User: The target is an EthD domain-containing protein from Actinomycetes.

Target sequence: MTEILLLVRSAAASPEVEDEYNAWYDEVHVPQILERVPGVTSARRYRLADAQLTPADKLPVAYLAEYRIETDDPAASAAALGAALTDGTLDMSRTIARPEILFYRPV

Starting minibinder: LNRRQRRYKRQLREVARRIRRLVRENPDDPVQQGKYFVMDIEEVVEDDSLSAEALRTYLRFFRAILETMTEYLERLKAAAQ

Predicted structure:
């Protein structure tokens, strides 16, 4: 068993649905990931702060979801998330734009 | 590119085409994440720095996604009768 980090960067599909996107993320998506994706032990969401060292035109999308996953097979953990996103396990919302989904392992 | 890299990229393009077709044919279903996986596959195919082993790993992953989507959509059709 090791702990890996799952970082998901995303934004609402448009400014008009941002409140719906955040409500879905906080009230539905994060709880379902904690409950239904194997090995997820913690979750927290962040938004880009006003203060940055990166120029504005180089900043990523505004929201970051951080999950910690206990696993003995990181490739299987990634496959489990991919399946959950597409098999009805997670109630997905049309209000999320294309996410960036990255898994990090300890150095 | 060697022969294995070209073969795996061709197979990845086939997977993307099939996922895209599932998304197009099921516009009211919650498989909208599939369109984003198609974009991910297309970026993998365009990355000439990937080894044959890395491409094979991506191919296994995206084939599994296609199978999962197909099975889910079959269940939805059965439930709708």
């Amino acid at each position: 068993m090791t702990e890996i980090l799952l970082l998901v960067r995303s934004a609402a599909a448009s400014p008009e649905v941002e409140d719906e996107y955040n409500a879905w993320y906080d009230e539905v998506h994060v709880p379902q990931i904690l409950e239904r994706v194997p090995g997820v032990t913690s979750a927290r969401r962040y938004r880009l702060a006003d203060a940055q060292l990166t120029p504005a035109d180089k900043l990523p999308v505004a929201y970051l979801a951080e999950y910690r996953i206990e696993t003995d097979d990181p490739a299987a953990s990634a496959a489990a998330l991919g399946a959950a996103l597409t098999d009805g396990t997670l109630d997905m919302s049309r209000t999320i734009a294309r996410p960036e989904i990255l898994f990090y392992r300890p150095v | 590119l060697n022969r294995r890299q070209r073969r795996y990229k061709r197979q990845l393009r086939e997977v993307a085409r099939r996922i895209r077709r599932l998304v197009r044919e099921n516009p009211d279903d919650p498989v909208q994440q599939g369109k984003y996986f198609v974009m991910d596959i297309e970026e993998v195919v365009e990355d000439d720095s990937l080894s044959a082993e890395a491409l094979r790993t991506y191919l296994r992953f995206f084939r599994a996604i296609l199978e999962t989507m197909t099975e889910y959509l079959e269940r939805l059709k059965a439930a709708a009768q």

All structures and binding effects discussed here are computed, not measured.

The binder's Tyr72, in helix 3, rests against the target's Asp87 and Gly88. Is Tyr72Phe likely to strengthen binding?

Advisor: No, it is probably neutral. Phe72 covers the same loop residues, and the binder's Phe37 gains a contact with target Leu85. The hydroxyl seems dispensable. The starting design remains the template for the next change.

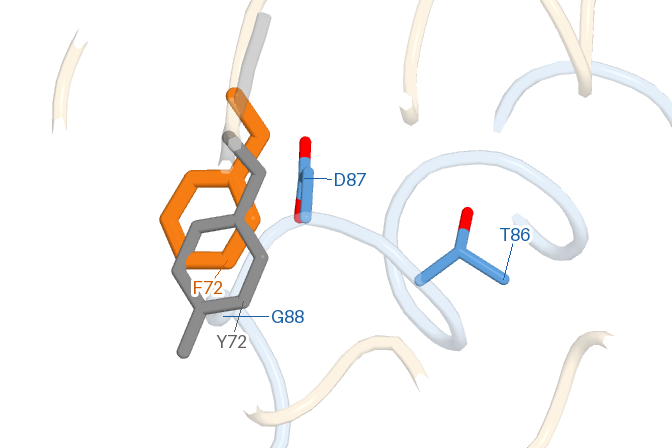
Tyr72Phe, with the old side chain gray, the new one orange, and target Thr86, Asp87 and Gly88 blue. Throughout, dashed lines are the polar contacts of just the one model drawn; the description keeps to bonds found in a majority of the models.

User: Phe61, in binder helix 3, touches target Ala79. Could Phe61Ile boost affinity?

Advisor: Yes, it is predicted to, and this variant becomes the template. Ile61 contacts target Ala75, Ala78 and Ala79, suggesting that a branched aliphatic side chain fits this alanine-rich helix better than a ring. Elsewhere, binder Arg60 gains a salt bridge to target Asp73 and binder Ile65 reaches Ala79, while binder Tyr36 loses its hydrogen bond to the target's Ile96 backbone.

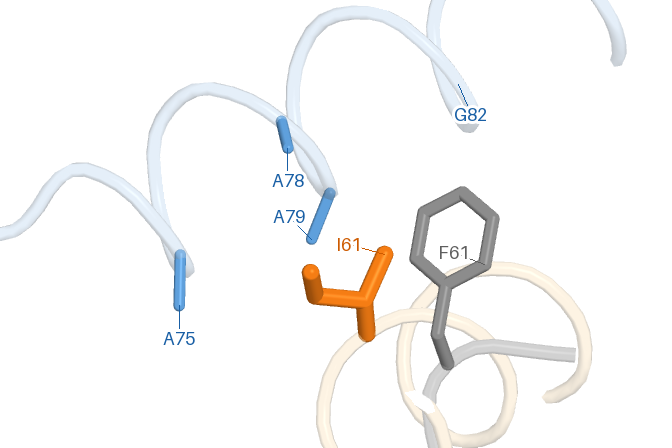
Phe61Ile beside target Ala75, Ala78, Ala79 and Gly82.

User: Met69, on the same binder helix, lies against target Thr86. Would binding be better or worse after Met69Tyr?

Advisor: Worse, by the prediction, so Met69 stays. Tyr69 still meets Thr86, but binder Pro30, Gln33 and Ile65 lose contact with target Gly88, Met92 and Ala79, respectively. The rigid ring may nudge the surfaces apart where flexible methionine adapts.

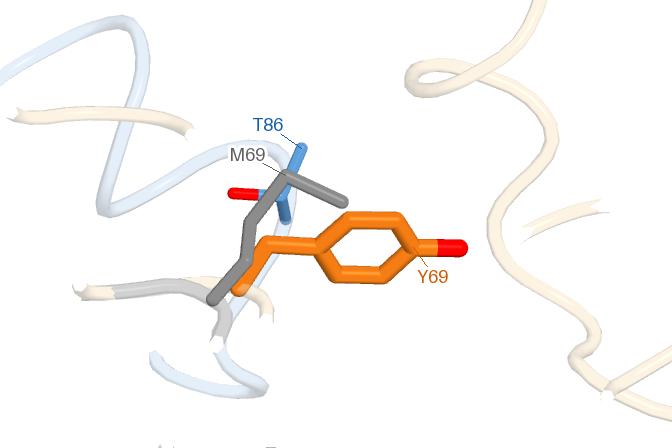
Met69Tyr beside target Thr86.

User: Phe37, in binder helix 2, covers target Gly82, Leu85 and Thr86. Which binds more strongly, Phe37Ser or the template?

Advisor: The template is expected to, and Phe37 is kept. Ser37 only grazes Thr86, and a new contact there from binder Gln33 does not compensate. Glycine leaves room on a helix surface, which the ring probably fills and serine cannot.

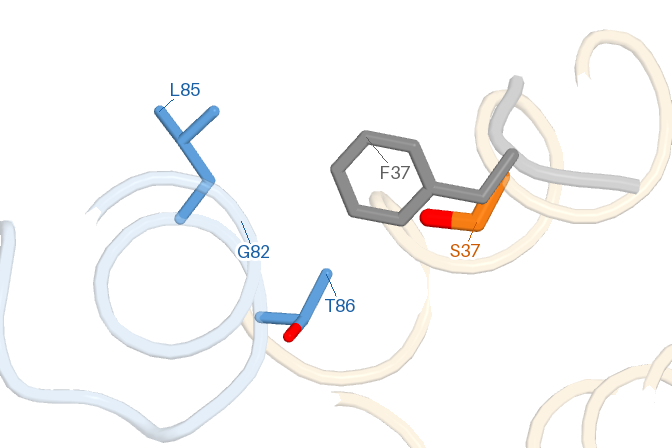
Phe37Ser facing target Gly82, Leu85 and Thr86.

User: Thr68, in binder helix 3, touches target Ala83 and Asp87. Is Thr68Ser likely to strengthen binding?

Advisor: Yes, a gain is predicted, and Ser68 joins the template. It stays against Ala83 and forms a hydrogen bond to Asp87, although binder Ile65 loses touch with target Ala79. Removing the methyl group may free the hydroxyl to turn toward the aspartate.

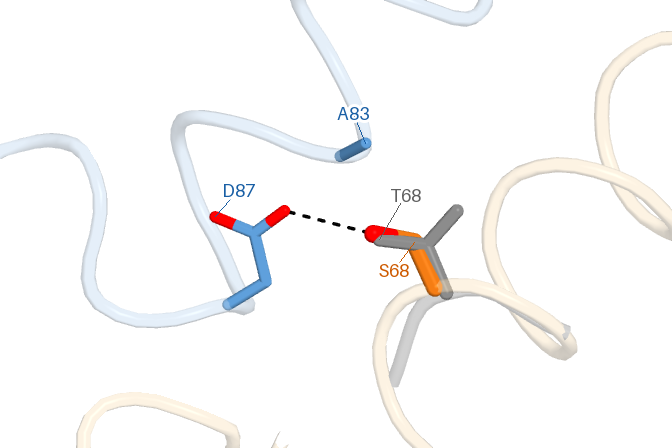
Thr68Ser with target Ala83 and Asp87.

User: The binder's Ile61 sits on target Ala75, Ala78 and Ala79. Could Ile61Val raise affinity?

Advisor: No, modelled binding stays about level, and Ile61 remains. Valine reaches the same alanines, so a compact, branched hydrophobic shape seems to matter more than isoleucine's extra carbon.

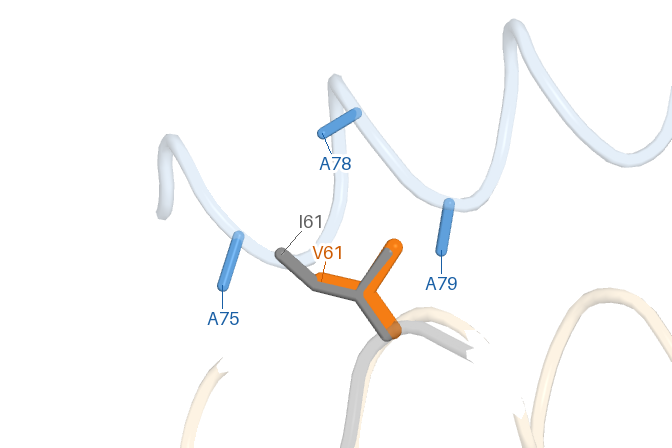
Ile61Val against target Ala75, Ala78 and Ala79.

User: Asp40, in binder helix 2, forms a salt bridge with target Arg98. Would Asp40Leu bind better or worse?

Advisor: Far worse, according to the prediction, so Asp40 stays. The variant cannot be placed reliably on the target, leaving its contacts unknown. Leucine cannot pair with the arginine's positive charge, and that pairing may help anchor the binder.

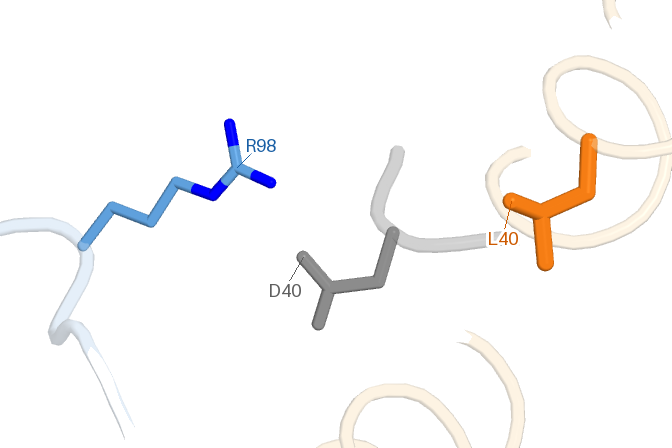
Asp40Leu, overlaid on the template's pose, near target Arg98.

User: Pro30, early in binder helix 2, touches target Gly88. How does Pro30Ser rank against the template?

Advisor: The variant is predicted to bind more strongly and becomes the template. Ser30 nestles against target Thr86 and hydrogen-bonds to the backbone of Leu85, Thr86, Asp87 and Gly88. The target's helix ends here, probably exposing backbone groups that suit a small polar partner, whereas proline cannot donate a hydrogen bond. Target Arg94 also gains a backbone hydrogen bond from binder Pro27, plus packing and a salt bridge with binder Asp29.

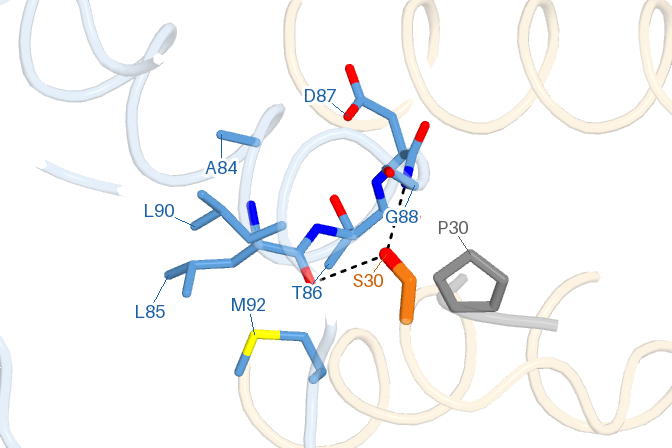
Pro30Ser beside target Leu85, Thr86, Asp87 and Gly88.

User: Gln33, in binder helix 2, leans on target Met92. Is Gln33Lys likely to tighten binding?

Advisor: No, this step is predicted to be neutral, and Gln33 stays. Lys33 keeps the Met92 contact and hydrogen-bonds to the target's Ser93 backbone. However, binder Pro27 loses its bond to target Arg94, and binder Tyr36 loses its bond to target Ile96, which the template has regained by now. Gains and losses may cancel.

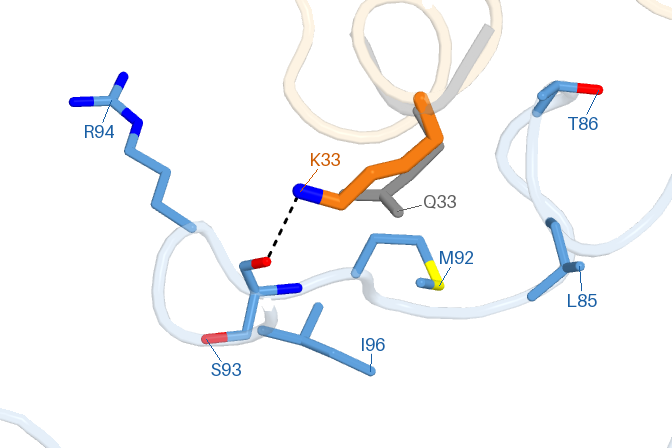
Gln33Lys near target Met92, Ser93, Arg94 and Ile96.

User: Arg60, in binder helix 3, pairs with target Asp73. Could Arg60Glu boost affinity?

Advisor: No, computed binding holds about steady, so the template is unchanged. Glu60 has no lasting target contact. Since even reversing the charge is tolerated, the salt bridge probably contributes little.

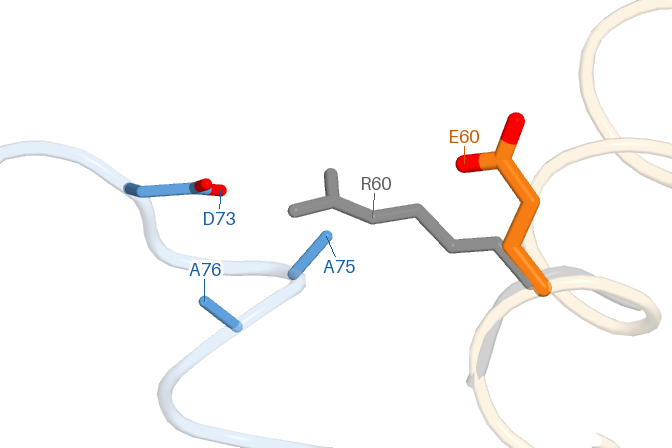
Arg60Glu near target Asp73, Ala75 and Ala76.

User: Back at binder Gln33, which touches target Met92, would Gln33Met bind better or worse?

Advisor: Neither; binding is expected to be similar, and Gln33 is retained. Met33 reaches target Ile96 and Pro99 as well as Met92. The contacts do not explain why this wider hydrophobic coverage brings no gain.

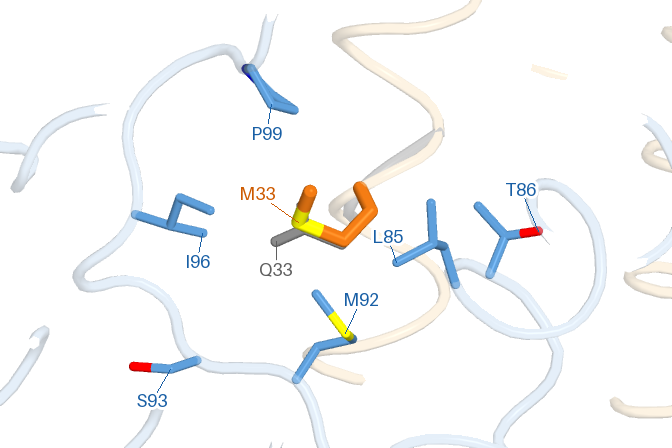
Gln33Met among target Met92, Ile96 and Pro99.

User: At that same contact with target Met92, how does Gln33Leu rank against the template?

Advisor: They look equivalent in the prediction, so the template stands. Leu33 still meets Met92, while binder Tyr36 loses its hydrogen bond to target Ile96. Glutamine, lysine, methionine and leucine all seem long enough to serve here, whatever their polarity.

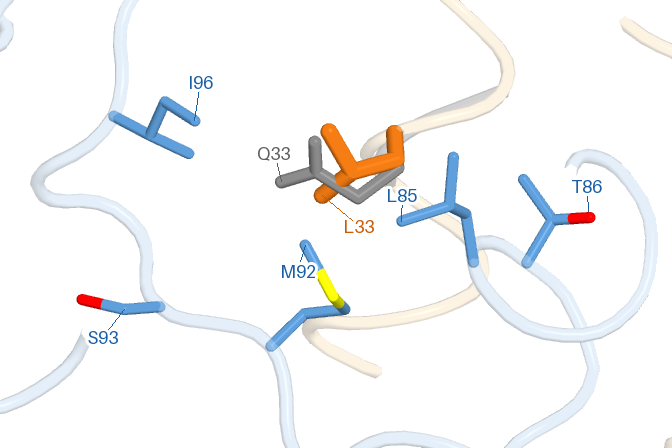
Gln33Leu near target Met92, Ser93 and Ile96.

User: The binder's Ser30 touches target Thr86 and bonds to the backbone from Leu85 through Gly88. Is Ser30Trp likely to strengthen binding?

Advisor: No, it is predicted to weaken it, and Ser30 stays. Trp30 touches Thr86 but makes none of those hydrogen bonds, and the bond from binder Tyr36 to target Ile96 also disappears. The indole is probably too bulky to approach the backbone as serine does.

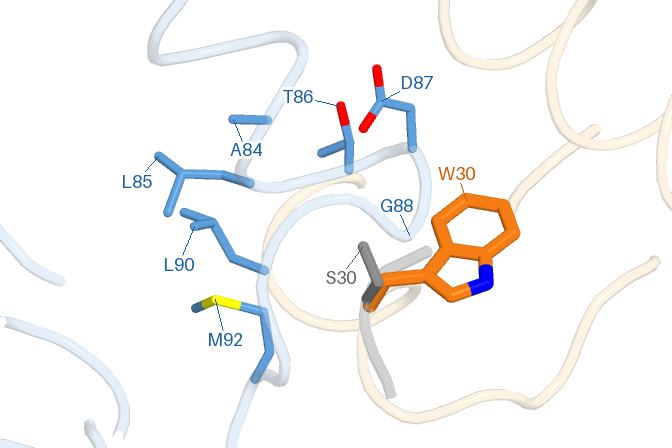
Ser30Trp beside target Leu85, Thr86, Asp87 and Gly88.

User: Tyr36, in binder helix 2, bonds to the target's Ile96 backbone and lies along Ala97, Arg98 and Pro99. Could Tyr36Phe improve affinity?

Advisor: No, predicted binding is about the same, and Tyr36 remains. Phe36 gives up the hydrogen bond but preserves the packing, suggesting that the ring does most of the work.

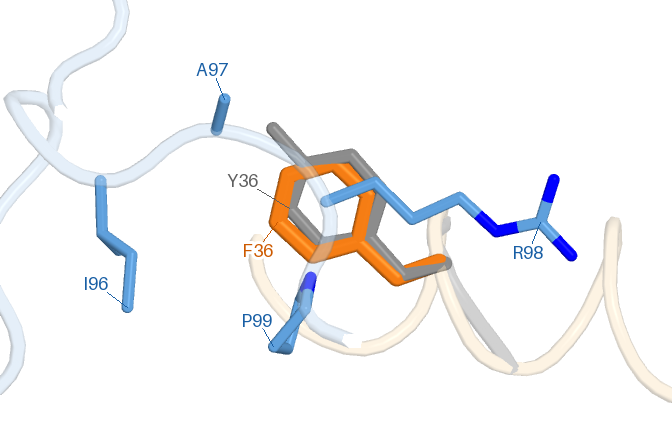
Tyr36Phe along target Ile96, Ala97, Arg98 and Pro99.

User: Returning to binder Arg60 and its salt bridge with target Asp73, would Arg60Ile bind better or worse?

Advisor: Neither, as modelled, so Arg60 is kept. Like glutamate, isoleucine finds no stable partner on the target, which supports the view that this position is peripheral.

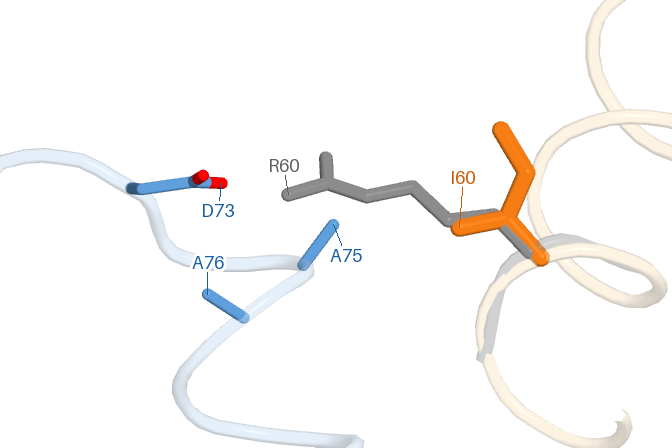
Arg60Ile near target Asp73, Ala75 and Ala76.

User: The binder's Tyr36 contacts the target loop from Ile96 to Pro99. Which binds more strongly, Tyr36Gln or the template?

Advisor: The template has the stronger predicted binding and keeps Tyr36. Gln36 touches Arg98 and Pro99 but loses Ala97 and the Ile96 hydrogen bond. Target Arg94 loses its bond from binder Pro27 and its packing with binder Asp29, while binder Ser30 trades a backbone bond at target Leu85 for one at Leu90. Since phenylalanine is tolerated, the missing ring is the likely cause.

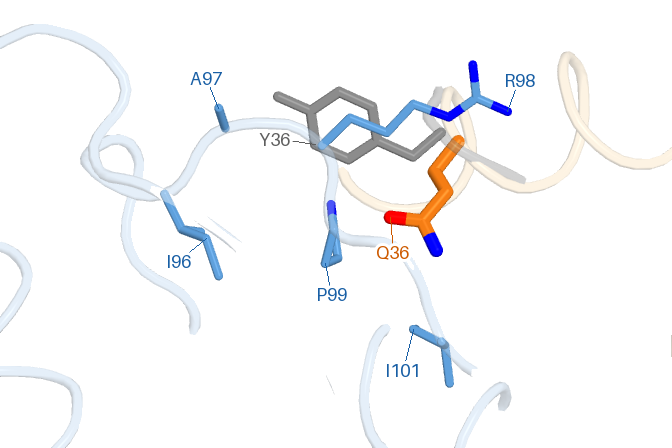
Tyr36Gln along target Ile96, Ala97, Arg98 and Pro99.

User: Which design is best overall?

Advisor: The Pro30Ser/Phe61Ile/Thr68Ser variant. It is predicted to bind far better than the starting design, and its interface is modelled with confidence.

Its sequence: LNRRQRRYKRQLREVARRIRRLVRENPDDSVQQGKYFVMDIEEVVEDDSLSAEALRTYLRIFRAILESMTEYLERLKAAAQ

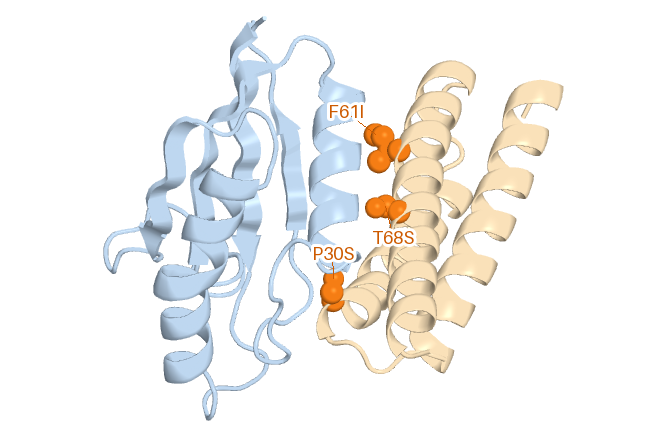
The whole complex, with the target pale blue, the binder pale orange and the Pro30Ser/Phe61Ile/Thr68Ser side chains as orange spheres.

User: What does this target want from a binder?

Advisor: On binder helix 2, the predictions favor serine at 30 for the backbone around target Thr86, an aromatic ring at 36 along target Ala97 to Pro99, and phenylalanine at 37 over target Gly82. Binder Asp40 appears especially important, pairing with target Arg98 alongside binder Glu43.

On helix 3, they favor isoleucine or valine at 61 for the target's alanine patch, serine at 68 for target Asp87, and flexible methionine at 69 against target Thr86. Binder positions 33, 60 and 72 tolerate the changes tried without benefiting from them.

The predictions argue against bulky rings at 30 or 69, against swapping the rings at 36 or 37 for smaller polar side chains, and most strongly against replacing the acid at 40 with a hydrophobic residue such as leucine.